The target was a [ribosomal protein bS18]-alanine N-acetyltransferase from Eubacteriales, an enzyme that acetylates the N-terminus of that ribosomal protein. The site ran across several strands and their neighbouring loops and helices, mixing aromatic side chains with acidic ones.

Target sequence: MPLIRPMCLEDLTEITYWEPILFGLSAWSREDYEQEMTENPFSHYFIAEVDGRIAGYLGVYLAYEHAEILTLATIPDYQRQGIARSLLHHAFDLARQAGCQVMSLEVRQSNQRAIALYQSEGFARVAVRKNYYADHEHADLMIKEMRENG

Starting design, a 72-residue minibinder: RSPKFKYDQIKSKEDVLDFAEKAIELAEKKGNSEFKSYLLKIKERVEKTDDPVEIMYLNYLIDLVVVILENQ

Predicted structure:
């Protein structure tokens, strides 16, 4: 089971190393993360640790009645070990504690593993955002209804 | 994963009200009375607030509804 903790600015050296490997042209820069962590009142970022090592990371938006998964990543050596699911459950707990009614996300239509994970956790496809990514790939917009003790 | 931070631009109250009005027209065109009612409540919230953080949230919420409506 990973230890989940808030992301710190010191984590960004390692996070920004993995960003282009995991997300290619959609990678966020160090400046993007710094701005999000210091200036966005709605965003919250977390690290999953295994044996003192970064195994994955999460960005979640919590605003009034709405939550969103901003980013969810698992470091390659830690994939298929339940890291993403643990981070996602952390996001659900935060959304419930904040009183959010729904949680949304966008995901590349080609990312079948992520889509399967989200569907297994109660997200459903509700729309397509056409040409959403820089390479013109479409995104599925997925939504989960949040329920207390649900 | 979002390809860019959605919080990268401040929206004026006037721009968000205009967006809400266009979204309401879209809901009418699509025959979606539930979303029309929801959008009218969002527009009222925009009208009542001077908090730029809340205005940005309401703009985001309108965008989400518009995307769903456009897919109907």
């Amino acid at each position: 089971m990973p230890l989940i903790r808030p992301m710190c600015l010191e984590d960004l050296t390692e996070i920004t190393y993995w960003e282009p490997i995991l997300f290619g042209l959609s990678a966020w820069s160090r400046e993007d993360y710094e701005q999000e962590m210091t200036e966005n009142p709605f965003s919250h970022y977390f690290i999953a640790e295994v044996d003192g090592r970064i195994a994955g990371y999460l960005g979640v938006y919590l605003a009034y009645e709405h939550a969103e998964i901003l980013t969810l990543a698992t470091i390659p050596d830690y994939q298929r070990q339940g890291i993403a699911r643990s981070l996602l459950h952390h996001a659900f707990d935060l959304a419930r504690q904040a009183g959010c009614q729904v949680m949304s996300l966008e995901v590349r239509q080609s990312n079948q593993r992520a889509i399967a994970l989200y569907q297994s956790e109660g997200f459903a496809r509700v729309a397509v955002r056409k040409n959403y990514y820089a390479d013109h790939e479409h995104a599925d917009l997925m939504i989960k209804e949040m329920r207390e003790n649900g | 994963r979002s390809p860019k931070f959605k919080y990268d631009q401040i929206k004026s109250k006037e721009d968000v009200l205009d967006f809400a009005e266009k979204a309401i027209e879209l809901a009418e065109k699509k025959g979606n009375s539930e979303f029309k009612s929801y959008l009218l409540k969002i527009k009222e919230r925009v009208e009542k607030t001077d908090d730029p953080v809340e205005i940005m949230y309401l703009n985001y919420l309108i965008d989400l509804v518009v995307v769903i409506l456009e897919n109907q």

The binder laid its N-terminal loop and third helix against this site, with its second helix at the edge. All structures and outcomes here were computed, so any statement about binding is a prediction with no affinity measurement behind it. Each variant was built on the reference, meaning the best design up to that point, and compared with it. Mutations always refer to the binder, and the residues they contact belong to the target.

F5W/Y57K/L64A changed a loop residue that lay against target D32, a helix tyrosine that covered F42 and the A63 to H66 turn, and a leucine resting on L141. The variant was far inferior by the score and had no reliable pose. Stripping nonpolar surface from two helix positions may have unseated it, though no single mutation could be blamed.

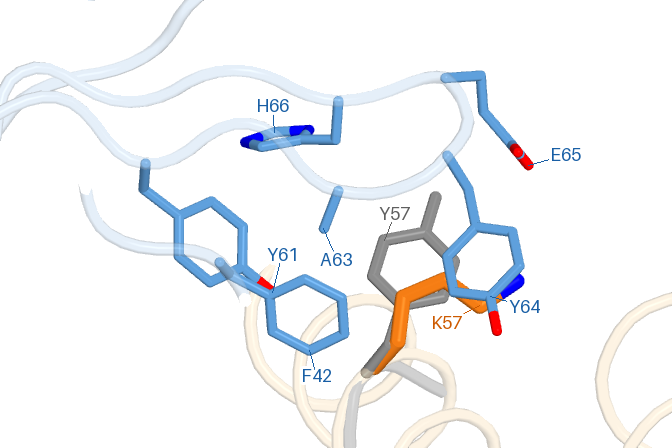
Y57K laid onto the reference pose near target F42 and A63 to H66, with the old side chain gray, the new one orange and target residues blue. In every panel, a dashed line is a polar contact in that particular model; the discussion ignores those that don't recur across predictions.

In K6Y/Y60R/L61Y, the lysine had formed salt bridges with target E68 and E106, Y60 had hydrogen-bonded to H66, E68 and S104, and L61 had grazed E65 and H66. The score stayed about level. Y6 gave up the salt bridges, R60 took them over, and the new tyrosine at 61 leaned on E65 and H66. The acidic pair apparently could be served from either the loop or the helix.

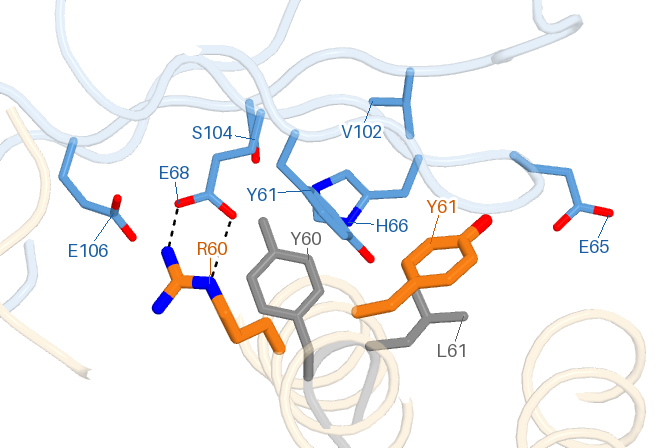
Y60R and L61Y with target E65, H66, E68 and E106.

Y57Q/D63L/V67W replaced the tyrosine over target F42, an aspartate paired with R129, and a valine touching that same arginine. It proved far inferior, with no dependable placement on the target. Putting leucine and a bulky tryptophan beside the arginine, while removing its charged partner, was a plausible cause.

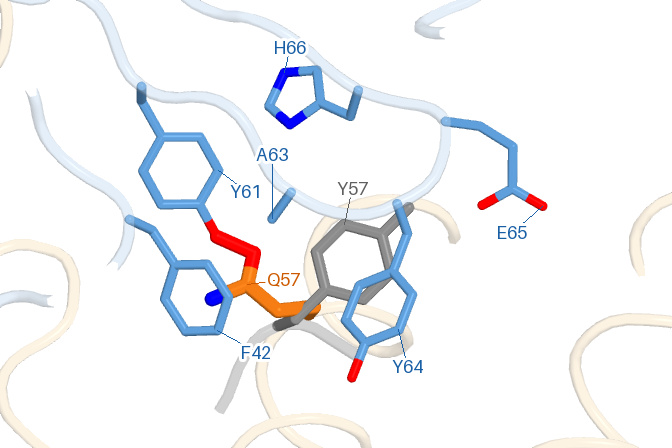
Y57Q near target F42, Y61 and A63 to H66.

K6R/Y57E altered the lysine at target E68 and E106 along with the tyrosine on the A63 to H66 turn. By the score, little changed. R6 paired with D32 instead, while E57 hydrogen-bonded to target Y61 and H66 and still touched A63 and Y64. An aromatic ring at 57 was therefore dispensable in this setting, perhaps because polar contacts compensated.

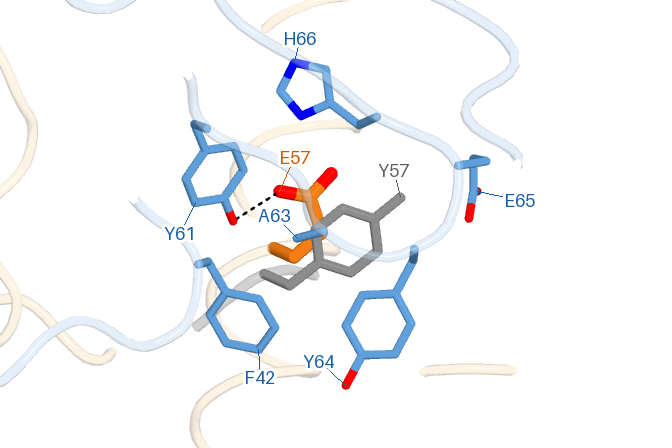
Y57E among target Y61, A63, Y64 and H66.

With P3V/E54R, the residues replaced were a proline against target Y132 and a glutamate against Y64. The result was inferior to the reference. V3 reached both Y132 and Y133, and R54 stayed on Y64, but binder K6 lost its salt bridge to E106. These contacts did not clearly explain the drop, although losing proline could have loosened the loop.

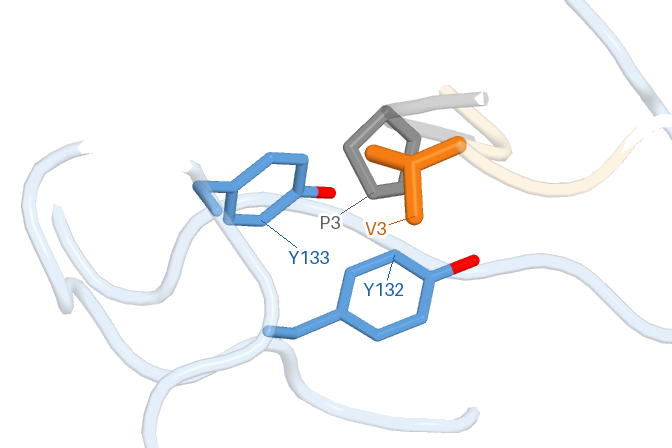
P3V beside target Y132 and Y133.

L64E/N71H changed the leucine on target L141 and an asparagine that touched A127 and hydrogen-bonded to the V128 backbone. This pair scored as inferior, and its pose was uncertain. A glutamate at 64 would have faced a nonpolar leucine with acidic E68 and E106 nearby, probably a poor match, though the histidine may also have contributed.

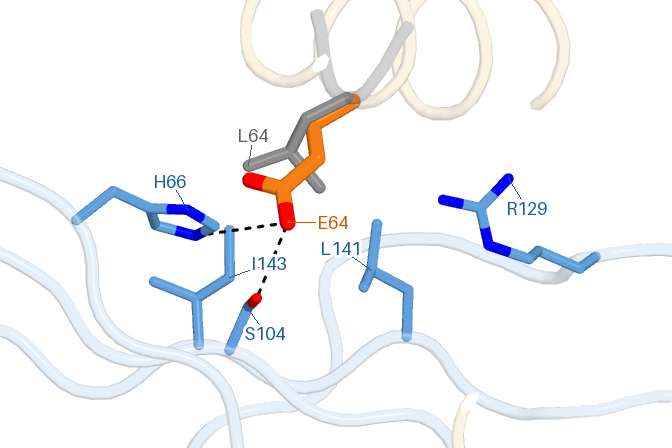
L64E near target H66, R129, L141 and I143.

E54F/D63L/L64N took away the glutamate on target Y64, the aspartate bridging to R129 and the leucine on L141. The score rated it far inferior, and no convincing complex emerged. The two adjacent mutations reversed the local pattern, offering a greasy side chain to the arginine and a polar one to the leucine, which may have been the trouble.

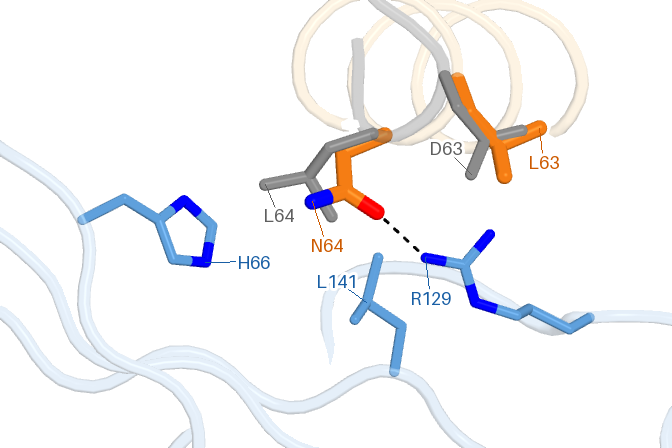
L64N and D63L with target H66, R129 and L141.

Y57W/L61H/N71I covered three points along the helix: the tyrosine over target F42, the leucine just reaching E65 and H66, and the asparagine bonded to the V128 backbone. It came out far inferior. Without a trustworthy pose, there were no new contacts to show which change was responsible.

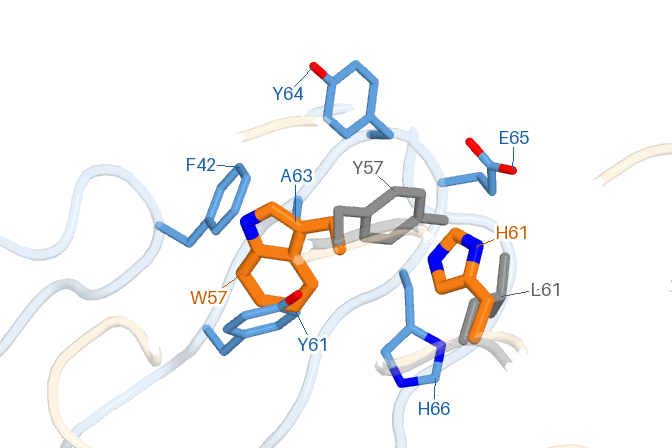
Y57W and L61H laid onto the reference pose, near target F42 and A63 to H66.

K6A/E54D/D63N removed the lysine bridging target E68 and E106, shortened the glutamate on Y64, and neutralized the aspartate paired with R129. The variant was roughly equivalent to the reference. A6 and D54 made only glancing contacts, while N63 hydrogen-bonded to R129. This suggested that the lysine's salt bridges were expendable and that a neutral polar partner could satisfy the arginine.

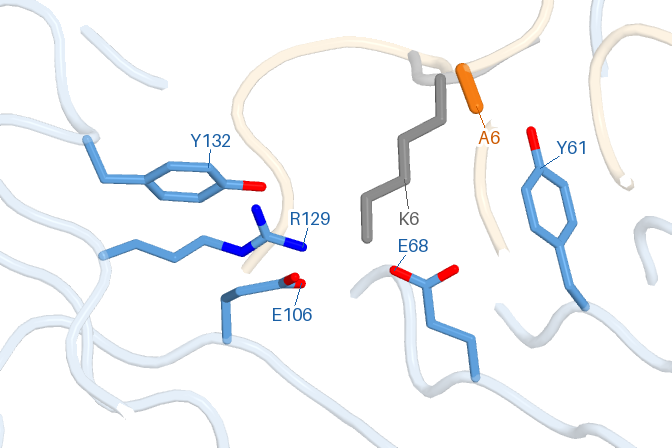
K6A near target Y61, E68 and E106.

In R45H/Y57W/L64K, the old residues were a second-helix arginine paired with target E65, the tyrosine on the turn, and the leucine on L141. Again the score hardly moved. H45 rested on Y64, and W57 lay against target N40, F42 and Y61, so tryptophan could fit there. K64 took over E68 and E106 from binder K6 while still touching L141, probably because lysine offers a nonpolar stem as well as a charged tip.

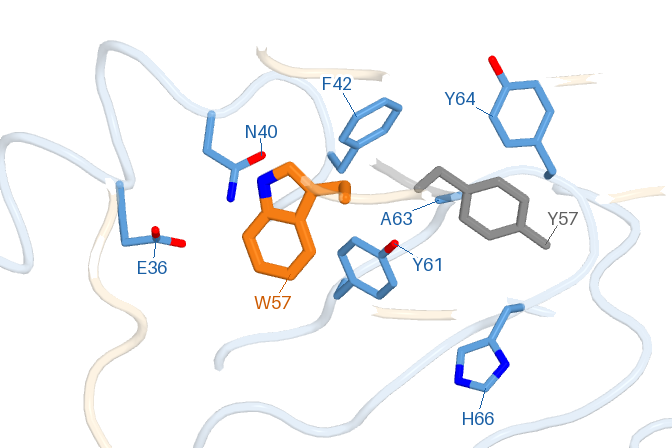
Y57W against target N40, F42 and Y61.

R1L/F5N changed the phenylalanine on target D32 and the N-terminal arginine, which had paired with E19, lain against F23, W28 and T71, and hydrogen-bonded to S26, E106 and Y133. This variant was inferior by the score. L1 retained the packing and the backbone bond to E106 but lost the other polar links, and N5 found no lasting partner. The combined losses may have weakened the loop's predicted hold.

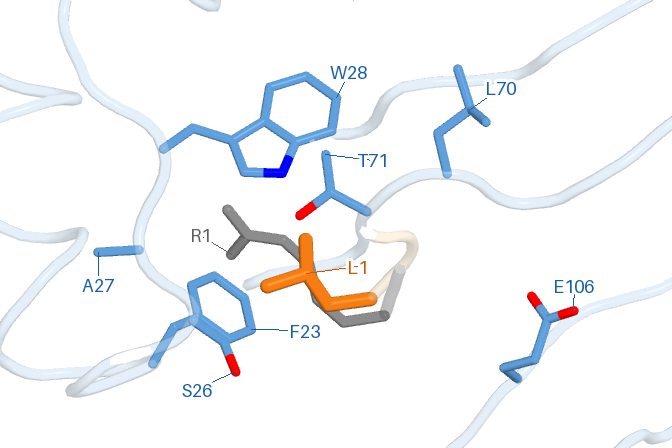
R1L among target F23, S26, W28 and T71.

R1N/F5L/N71E changed the same two loop residues, at target E19 and D32, plus the asparagine at A127 and V128. The outcome was comparable to the reference. The binder shifted, with N1 hydrogen-bonding to Y118, L5 touching W28, D32 and E36, and E71 adding a salt bridge to R125. The new arrangement seemed to offset the loss of the arginine.

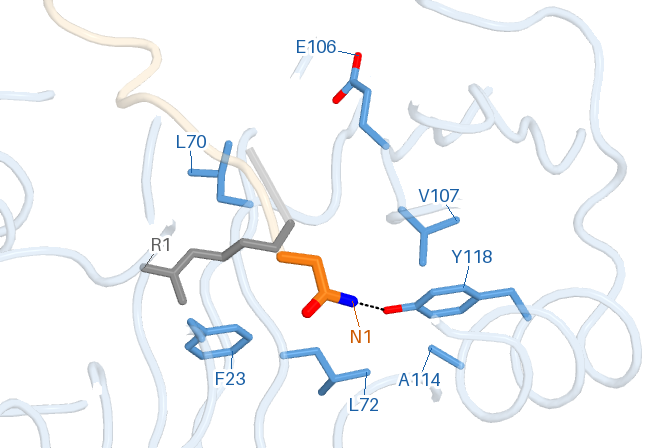
R1N near target F23, E106 and Y118.

R1E/R45I removed the arginines paired with target E19 and E65. The score was essentially unchanged. E1 kept contact with F23 and a backbone bond to Y133, I45 settled on Y64, and binder E54 gained contacts with F42 and Y64. Even charge reversal at position 1 was tolerated here, so its salt bridge looked less important than the starting structure implied.

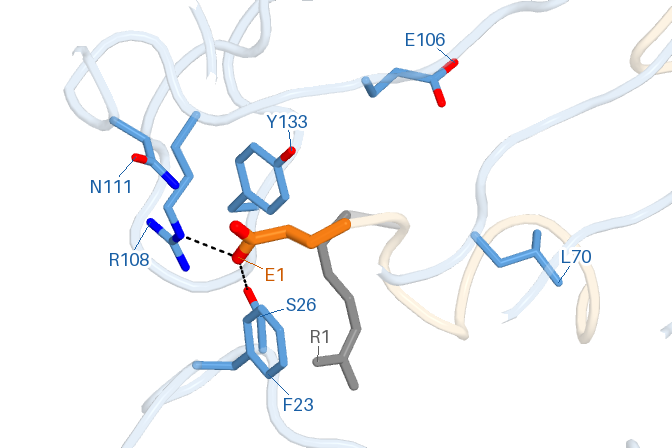
R1E near target F23, E106 and Y133.

E54H/L61I/L64I replaced the glutamate on target Y64, the leucine skimming E65 and H66, and the leucine on L141. The variant was superior by the score and became the reference. H54 lay against F42 and Y64 and hydrogen-bonded to the latter, I61 rested on H66, and I64 lightly brushed a patch including L141 and I143. Binder L58 also reached Y64. A closer fit around the aromatic residues may have helped, but the three mutations shared the credit.

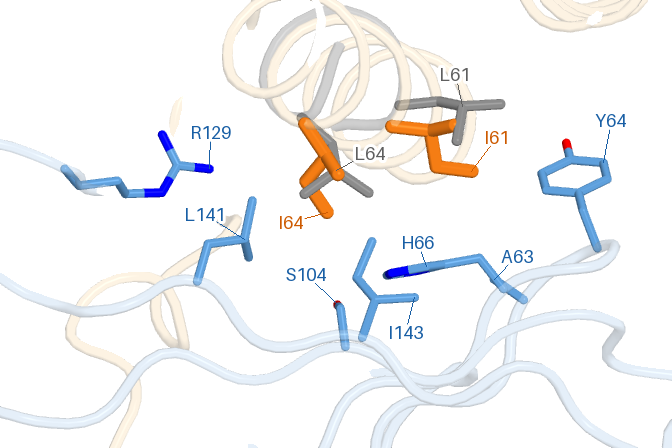
L64I and L61I with target H66, L141 and I143.

On this new reference, F5G/K6R changed a phenylalanine now touching target W28, D32 and E36, and a lysine now only grazing Y61. It scored about the same. G5 had no stable contact, but R6 formed a salt bridge with E68 and binder K4 moved against W28. Either those gains compensated or the phenylalanine ring had contributed little.

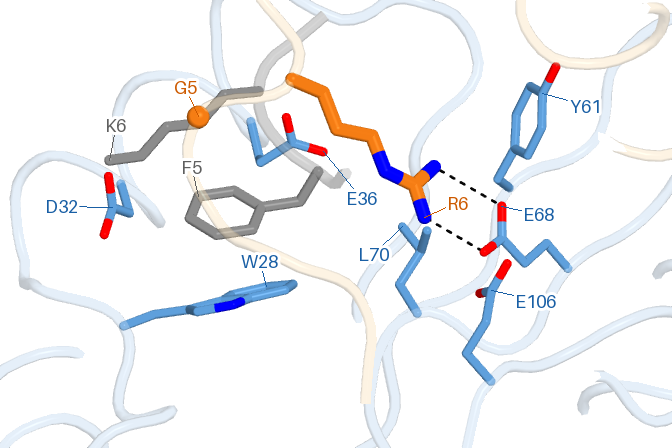
K6R and F5G near target W28, D32, E36 and E68.

K4P/N71D replaced a loop lysine that scarcely reached target Y132 and the asparagine on A127. This variant was far superior, and both mutations were carried forward. P4 sat against W28 and D32, while D71 kept A127 and hydrogen-bonded to the V128 backbone. Binder S2 gained a hydrogen bond to E106, and F5 moved onto target Y61. Proline next to P3 may have stiffened the loop in a useful shape, although its effect was not separated from the aspartate's.

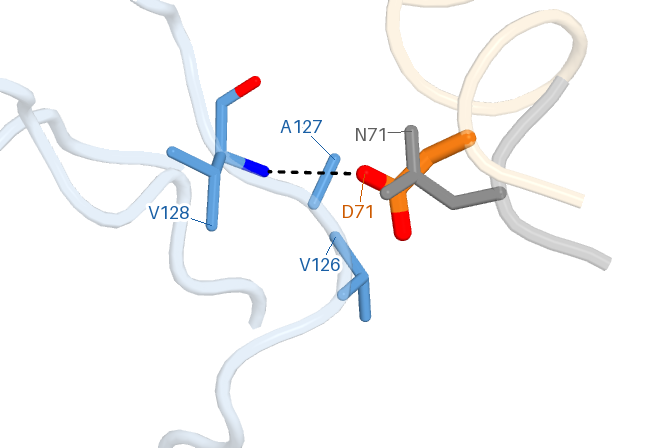
N71D beside target V126, A127 and V128.

Y57F/Y60W changed two tyrosines, the first now hydrogen-bonded to target H66 and the second to E68 and E106. The score placed it below the reference, plainly inferior. Both new rings still packed on the target, including Y61, but those hydrogen bonds disappeared, as did binder Y38's contact with E65. Packing alone apparently did not make up for the polar links lost.

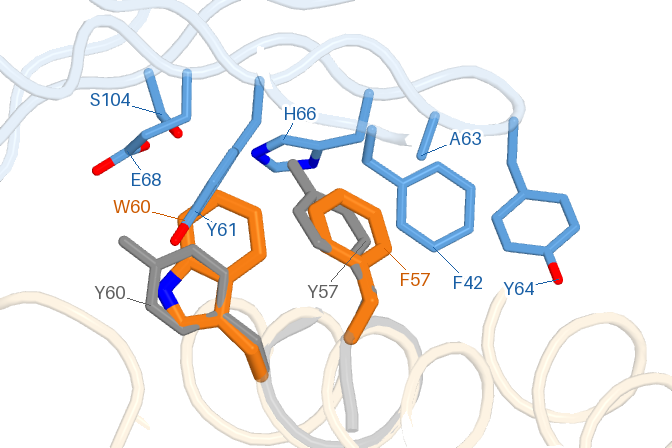
Y57F and Y60W with target F42, Y61, H66 and E68.

V53I/Y60H/D71W altered the valine on target N40, P41 and F42, the tyrosine bonded to E68 and E106, and the aspartate at A127 and V128. It was superior and took over as the reference. I53 kept the same partners, H60 retained a hydrogen bond to E68, and W71 lay across A127 and V128 without the backbone bond. Extra nonpolar surface at both ends of the helix, with a polar group kept between them, was a likely explanation.

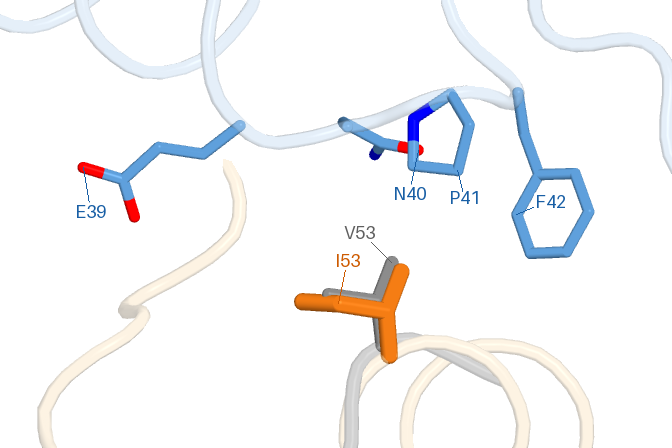
V53I against target N40, P41 and F42.

K41I/R45K/L58M changed a lysine at the fringe of target E65, the arginine touching Y64 and paired with E65, and the leucine on Y64. By the score it was inferior. K45 and M58 preserved their predecessors' contacts, whereas I41 had no consistent partner. Binder Y38 lost E65 and Y57 lost its packing on H66, so the cost may have come indirectly, through those neighbours.

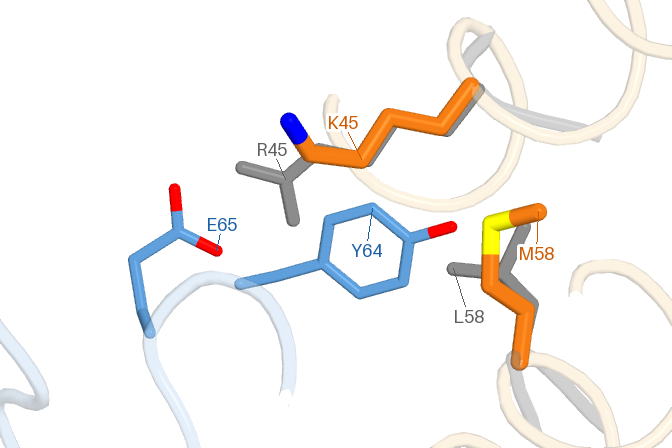
R45K and L58M beside target Y64 and E65.

The best design overall was the V53I/Y60H/D71W variant, which carried K4P/V53I/E54H/Y60H/L61I/L64I/N71W relative to the start. It was far superior to the starting design by the score, and its interface was predicted with confidence.

Final sequence: RSPPFKYDQIKSKEDVLDFAEKAIELAEKKGNSEFKSYLLKIKERVEKTDDPIHIMYLNHIIDIVVVILEWQ

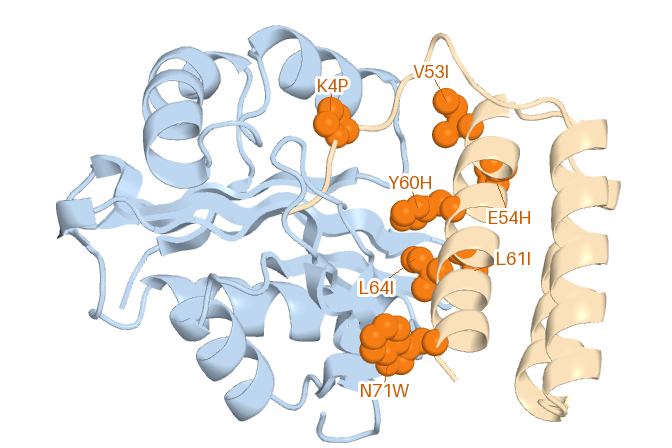
The final complex, with the target pale blue, the binder pale orange and side chains that differ from the start shown as orange spheres.

Taken together, the predictions favored a helix matched to the target's alternating nonpolar and polar patches, though every mutation was tested in company. At one end, binder I53, H54, Y57, L58 and I61 covered the surface around target F42, Y64 and H66, with H54 and Y57 adding hydrogen bonds. In the middle, position 60 did best with a hydrogen bond donor that reached target E68, position 63 with a polar partner for R129, and position 64 with a substantial aliphatic side chain near L141. At the other end, binder V67, I68 and W71 supplied nonpolar cover for target L141 and V126 to V128. In the loop, the predictions favored P3 on target Y132, P4 on W28 and D32, and S2 hydrogen-bonded to E68 and E106.

The salt bridges from binder positions 1, 6 and 45 could each be lost without a net penalty in some combinations. The changes to avoid, on these predictions, were leucine at 63, alanine, asparagine or glutamate at 64, and giving up the hydrogen bonds at 57 and 60 together.